# Shaping a minibinder against a bacterial acyltransferase

Target acyltransferase: MRASFLGVKLDSSAKVSLWADIKYAAYIGDAVIGKDVSMGKGSYVNSGCIFSAKIGEYCSIAYNVLIGPTEHDISAISMSPNSPILKELNQSADLNLPCPIIEDEVWIGANVVVLRGVTIGKGSVVAAGAVVTKNIPPMEIWGGIPAKKIKARIITCLDVYK

Starting binder, 72 residues: MEFKVSKGEYDLLVSKEGDRVTIRLRSKDGRIKAIIEEDKEDFVKAVKEGRASNLSDDPDLPEAFEEAAERL

A model of the two together, with the target as the first chain:
Amino acid sequence: MRASFLGVKLDSSAKVSLWADIKYAAYIGDAVIGKDVSMGKGSYVNSGCIFSAKIGEYCSIAYNVLIGPTEHDISAISMSPNSPILKELNQSADLNLPCPIIEDEVWIGANVVVLRGVTIGKGSVVAAGAVVTKNIPPMEIWGGIPAKKIKARIITCLDVYK
Amino acid sequence: MEFKVSKGEYDLLVSKEGDRVTIRLRSKDGRIKAIIEEDKEDFVKAVKEGRASNLSDDPDLPEAFEEAAERL
């Protein structure tokens, strides 16, 4: 058996940090993977930027996503981290929220933005083009800007046994 | 500065411009083709901390990155 079955497939355009824990992911396409990223077994991303995230197992992450970008603190006196007034007042422009958590078996559609500080629950779906600003419970379908619940995800287990 | 490291199934084309390191990684089976861009100091630290194993369990890959770090 080839040892390559145990490693992640990286597309030639993938840009990955050595700090990111991705060896058990299935595939990284035309995407940038930042330092604060982990991807569980079987998860993939087709394209976009994952700046920070804890991603579980068997997630489907589509195209042109933007996950876990840095944010500025709107209560700061300046929105620019380069402003000298921040040093004078010993204040930071940065809002330090934890990386987003994407639980197992989540489907994230194309052009989705996931902000920091949120958890997307197991088995949920984020419709294409959504901006996720709040936690998403397990097994729900959310969409829109900001993303809101569309409906519960319902699967019929009896069909699996037929 | 530019050089190549070959170990087992992996080729690393390593280039350095100032404090930035770019590594173009290829595996012969085509499964891994990627670009790694880091500040030199971060890259060397990641390699010393064993972070190349974040890409694969194949020990040839960490060994290739270790050689690259030594030559930078």

The site consists of loops near the target's N-terminus. The binder's fourth strand pairs with the target backbone between Leu10 and Val16, while its first two helices surround target Leu18 and Trp19. Every structure and binding effect here is computed, not measured. Each mutant is built from, and compared with, the best design so far: the incumbent.

## 1. What does Lys33→Asn do?

Binder Lys33 touches target Ser12 and forms backbone hydrogen bonds with it and Leu10. The replacement is predicted to improve binding greatly, and this mutant becomes the incumbent. Asn33 keeps those contacts, and binder Leu55 gains a backbone bond to target Val8. A shorter, neutral side chain may let the strands settle together.

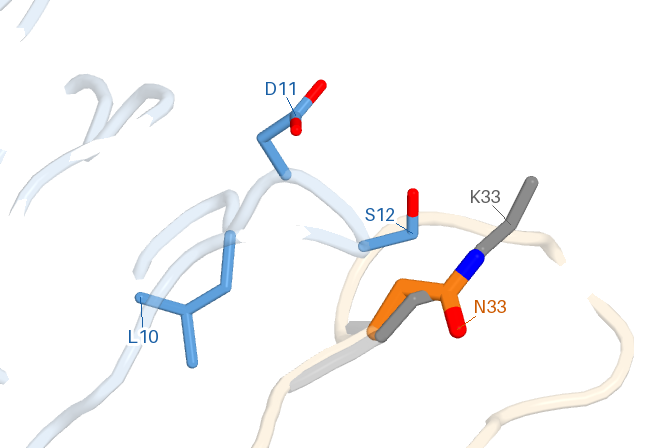
Lys33→Asn beside target Leu10, Asp11 and Ser12, with the old side chain gray, the new orange and the target blue. Dashes in these pictures mark polar contacts in a single prediction; the text counts only contacts that most of the models share.

## 2. How does Glu38→Leu + Ala52→Lys + Asp57→Glu fare?

Binder Glu38 hydrogen-bonds to target Ser17, and Ala52 grazes target Leu18. Binder Asp57 contacts target Phe5 and Leu6 and forms a salt bridge with Lys23. The modelled interface deteriorates sharply, leaving no reliable placement. Leucine cannot supply the side-chain bond to Ser17, though any of the three replacements could be responsible.

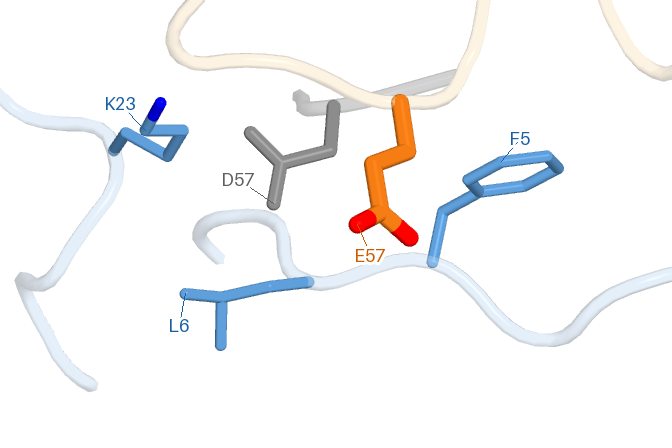
Asp57→Glu, overlaid on the earlier pose, near target Phe5, Leu6 and Lys23.

## 3. What follows from Glu49→Ser + Leu55→Ser + Asp58→Gly?

Binder Glu49 rests against target Trp19, Leu55 against target Leu18 and Ile22, and Asp58 against target Phe5. Affinity is expected to fall steeply. No dependable pose emerges, perhaps because all three side chains shrink, removing much nonpolar contact.

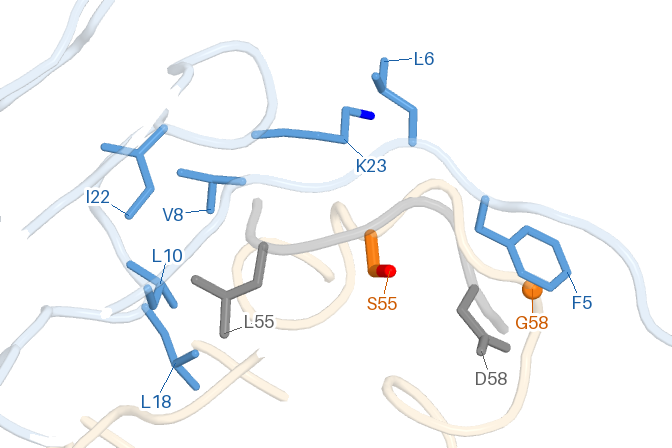
Leu55→Ser + Asp58→Gly, overlaid on the earlier pose, near target Phe5, Leu18 and Ile22.

## 4. What about Val47→Ala + Ser53→Lys + Asp57→His?

Binder Val47 and Ser53 skim target Leu18 and Lys23 respectively, and Asp57 pairs with that lysine's charge. This mutant is predicted to impair binding. His57 touches target Lys23 and Tyr24 without a salt bridge, and backbone bonds to target Leu6 and Val8 disappear. These polar losses plausibly contribute.

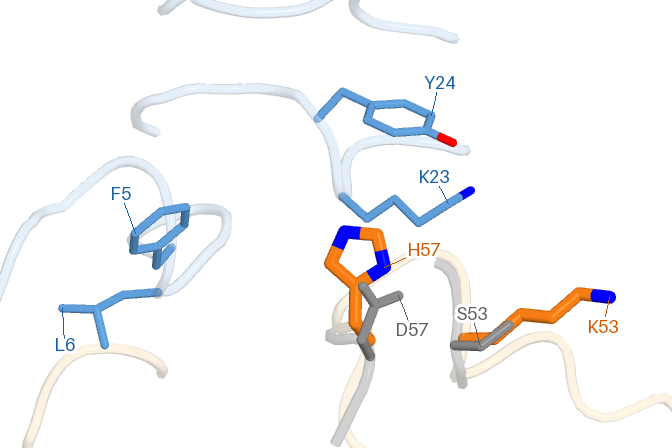
Asp57→His + Ser53→Lys near target Phe5, Leu6, Lys23 and Tyr24.

## 5. Where does Ile35→Trp + Ala46→Phe + Arg51→Tyr lead?

Binder Ile35 pairs with the backbone of target Ala14 and Val16, while binder Ala46 and Arg51 both touch target Leu18 and Trp19. The modelled interface deteriorates badly. The binder shifts, losing backbone bonds to target Leu10, Ser12 and Ala14, and Tyr51 misses Leu18. Together, three aromatic rings may be too bulky.

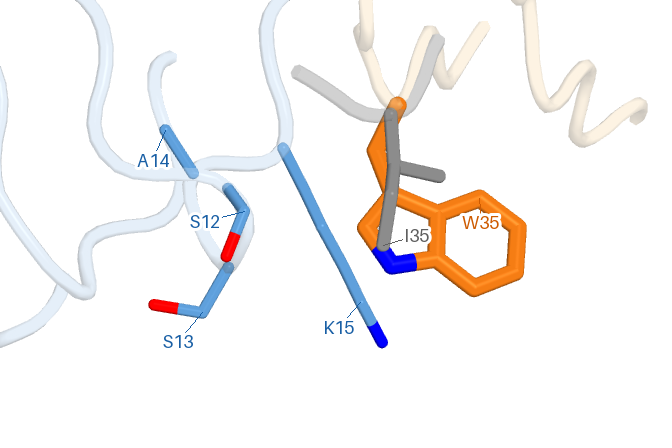
Ile35→Trp near target Ser12, Ser13, Ala14 and Lys15.

## 6. What does Leu13→Phe + Glu38→Asp + Glu49→Asp change?

Binder Leu13 has no lasting target contact, Glu38 bonds to target Ser17, and Glu49 touches target Trp19. The combination is expected to enhance affinity and becomes the incumbent. Asp38 now also bonds to the target's Leu18 backbone, Asp49 stays on Trp19, and Phe13 makes no steady contact. The binder shifts, giving up backbone bonds to target Leu10 and Ser12 while its Leu25 and Ile32 meet target Phe5. The shorter acid at 38 may fit more closely, though this mutant alone cannot assign credit.

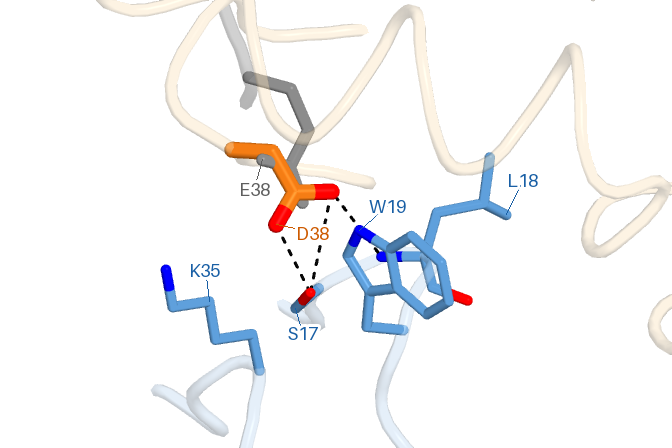
Glu38→Asp near target Ser17, Leu18, Trp19 and Lys35.

## 7. How does Leu25→Gly + Asp38→Glu + Leu55→Ala compare?

Binder Leu25 touches target Phe5, Asp38 bonds to target Ser17 and Leu18, and Leu55 meets target Leu6 and Leu18. Predicted binding is severely impaired, with no convincing pose. Losing two leucines probably strips hydrophobic support, and the longer acid may add to the cost.

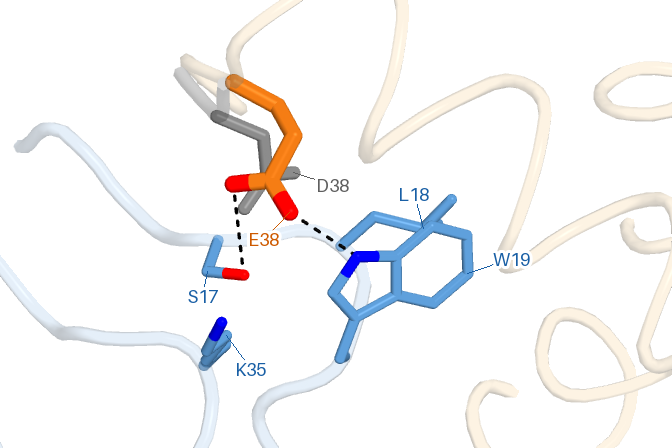
Asp38→Glu near target Ser17, Leu18, Trp19 and Lys35.

## 8. Does Lys45→Arg matter?

Binder Lys45 lies against target Trp19. Expected affinity is essentially unchanged, so the incumbent stays. Arg45 keeps the contact, although binder Ile35 loses target Ser13. Either long, positive side chain seems able to cover the ring.

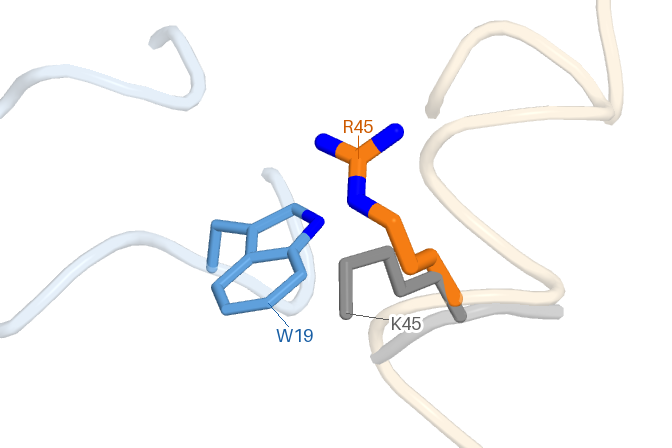
Lys45→Arg beside target Trp19.

## 9. What comes of Asp42→Glu?

Binder Asp42 forms a salt bridge with target Lys35 and, through its backbone, a hydrogen bond to target Trp19. The replacement is expected to reduce affinity greatly. The pose shifts, and Glu42 loses both bonds, only brushing Trp19. Since the charge is unchanged, length is the likely problem.

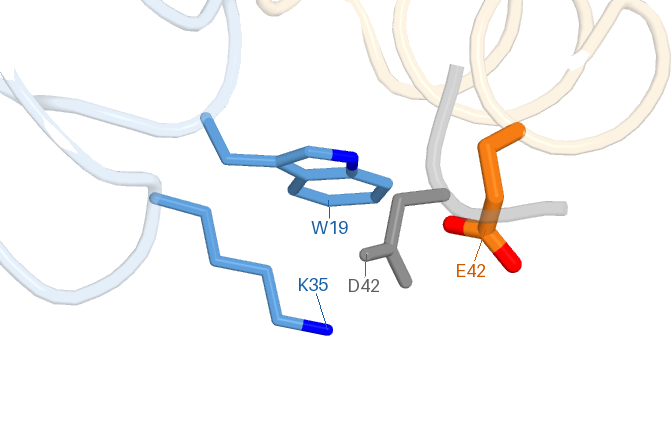
Asp42→Glu near target Trp19 and Lys35.

## 10. What happens with Ile32→Leu + Ala34→Pro + Lys45→Arg?

Binder Ile32 touches target Phe5, Ala34 grazes target Phe5 and Leu10, and Lys45 covers target Trp19. The modelled interface holds about level, and the incumbent remains. In a shifted pose, Leu32 meets target Val8 and Leu10, Pro34 meets target Leu10, Ala14 and Val16, and Arg45 keeps Trp19. These contacts may offset those lost at Phe5.

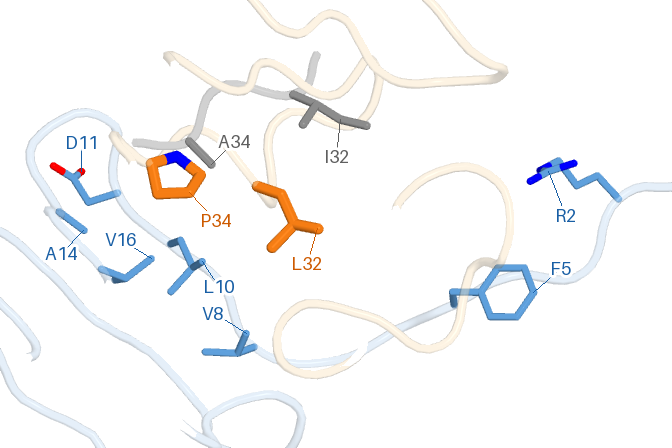
Ala34→Pro + Ile32→Leu near target Phe5, Val8, Leu10, Ala14 and Val16.

## 11. How does Arg31→Met + Glu37→Asp + Lys45→Asn turn out?

Binder Arg31 touches target Arg2, and Lys45 touches target Trp19. Binder Glu37 lies along target Lys15 and pairs with the Val16 backbone. This mutant is predicted to impair binding heavily. Met31 gains a backbone bond to target Leu10 as the pose moves, but Asp37 and Asn45 hardly reach their former partners, suggesting they are too short.

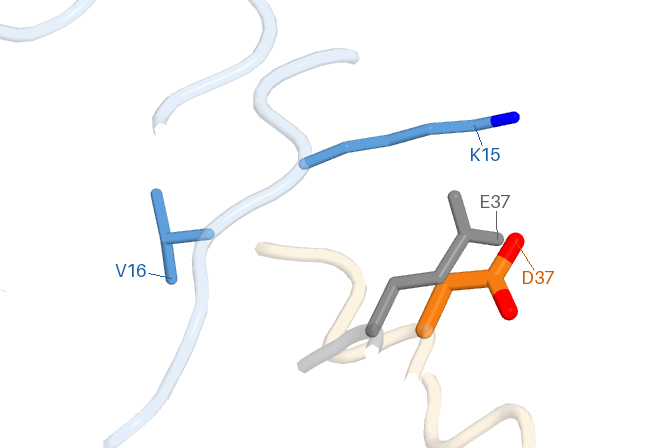
Glu37→Asp near target Lys15 and Val16.

## 12. What does Glu37→Phe + Asp38→Trp + Leu61→Ser bring?

Binder Glu37 and Asp38 hold the target from Lys15 to Leu18, while binder Leu61 skims target Phe5. A large loss of affinity is expected, and the binder cannot be placed reliably. Large rings probably suit this hydrogen-bonded stretch poorly, although Ser61 could also disturb the fold.

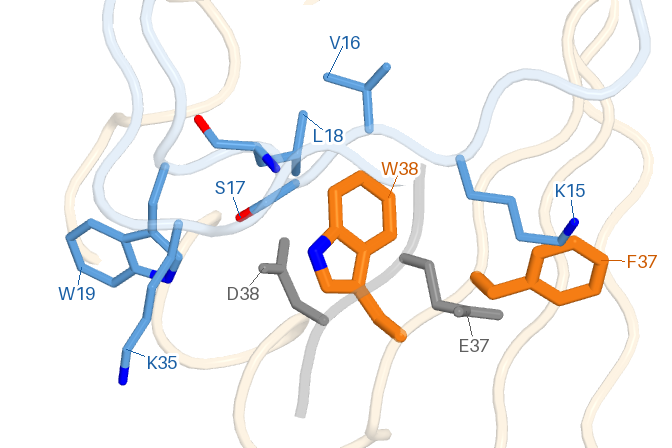
Asp38→Trp + Glu37→Phe near target Lys15, Val16, Ser17 and Leu18.

## 13. What is the effect of Lys48→Glu?

Binder Lys48, in the first helix, makes no persistent target contact. The charge reversal is predicted to impair binding. Glu48 makes none either, yet the pose shifts and binder Leu25 and Ile32 leave target Phe5. Direct contacts do not explain this result.

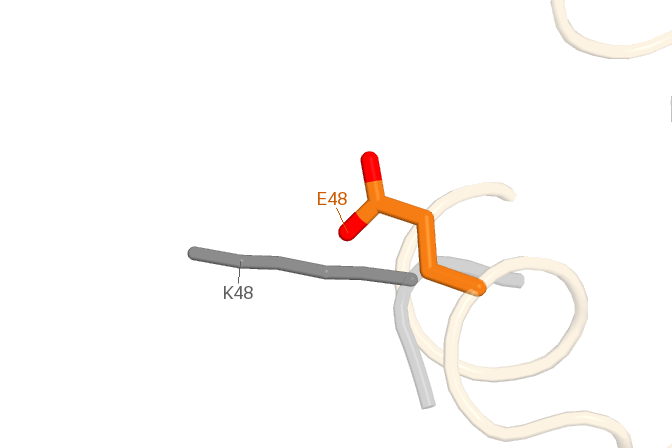
Lys48→Glu, with no target residue close enough to draw.

## 14. What about Glu2→Ala + Ile35→Ala + Asp42→Gly?

Binder Glu2 has no steady target partner, Ile35 touches target Ser13 and Lys15, and Asp42 engages target Trp19 and Lys35. The modelled interface deteriorates drastically, with no trustworthy pose. Less strand packing, a missing salt bridge and a helix loosened by glycine could all contribute.

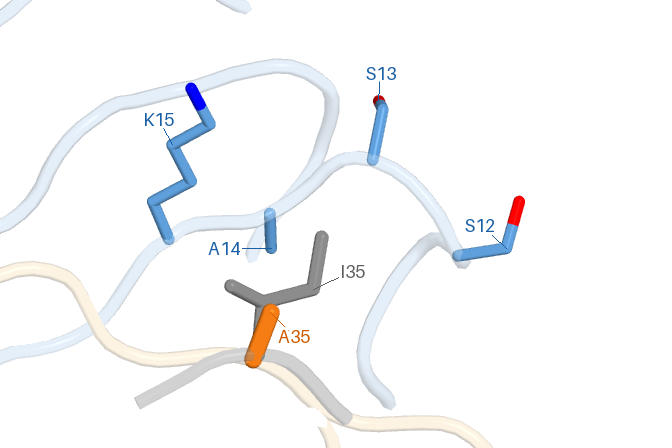
Ile35→Ala, overlaid on the earlier pose, near target Ser12, Ser13, Ala14 and Lys15.

## 15. How does Asp38→Thr fare?

Binder Asp38 hydrogen-bonds to target Ser17 and the Leu18 backbone. Predicted binding suffers greatly. The binder shifts, and Thr38 keeps no stable target contact. A branched, neutral side chain apparently cannot stand in for the carboxylate.

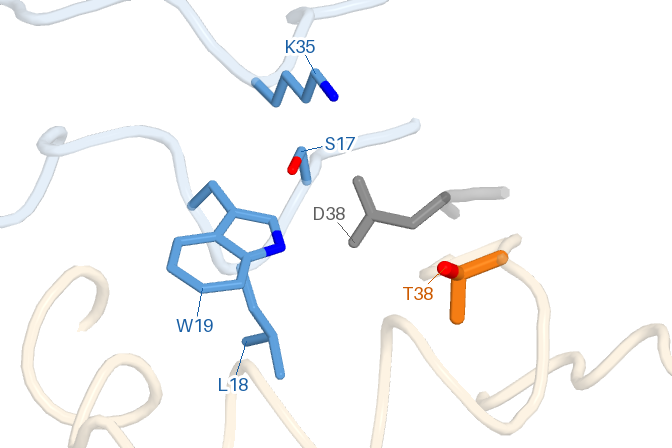
Asp38→Thr near target Ser17, Leu18, Trp19 and Lys35.

## 16. What does Ala46→Val do?

Binder Ala46 nestles against target Leu18 and Trp19. The replacement is expected to reduce affinity sharply, and no credible pose remains. Space here seems tight, consistent with the poor showing of the mutant containing Phe46. Valine is also less suited to helices.

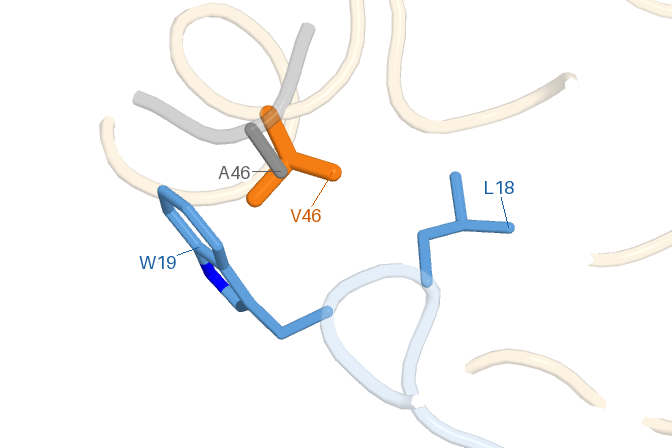
Ala46→Val, near target Leu18 and Trp19.

## 17. What follows from Asp38→Glu alone?

Binder Asp38 bonds to both target Ser17 and the Leu18 backbone. Lengthening it is predicted to impair binding, though less than threonine does. In a shifted pose, Glu38 keeps only the Ser17 bond. This suggests that aspartate's shorter reach contributes to the gain in mutant 6.

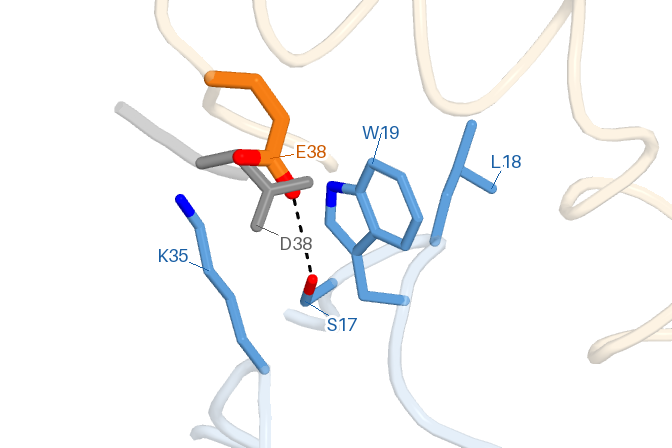
Asp38→Glu near target Ser17, Leu18, Trp19 and Lys35.

## What this target wants

Mutant 6 is best overall, carrying Leu13→Phe + Lys33→Asn + Glu38→Asp + Glu49→Asp. Its interface is modelled with confidence, and it is predicted to bind far better than the starting design.

Final binder: MEFKVSKGEYDLFVSKEGDRVTIRLRSKDGRINAIIEDDKEDFVKAVKDGRASNLSDDPDLPEAFEEAAERL

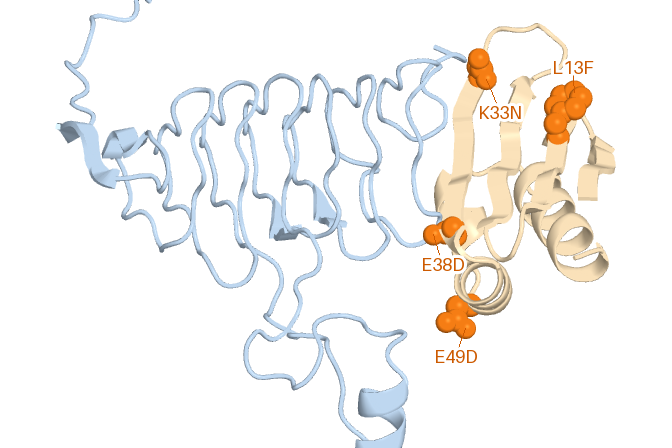
The final complex, with the target pale blue, the binder pale orange and side chains that differ from the start as orange spheres.

The predictions favor short acids at two binder positions: Asp38 for target Ser17 and the Leu18 backbone, and Asp42 for target Lys35. They prefer Asn to Lys at binder position 33, and retain Ile35 and Glu37 pairing with target Val16.

Target Leu18 is enclosed by nonpolar binder residues Ile36, Phe43, Leu55 and a small Ala46. Target Trp19 is covered by binder Lys45 (Arg serves equally), Asp49 and Arg51. Binder Leu25 and Ile32 cover target Phe5, though that arrangement appears exchangeable.

The single replacements to avoid, by these predictions, are Glu or Thr at binder position 38, Glu at 42, Val at 46 and Glu at 48. Combined mutants also argue, less specifically, against crowding the fourth strand with aromatic rings or trimming the binder's hydrophobic contacts.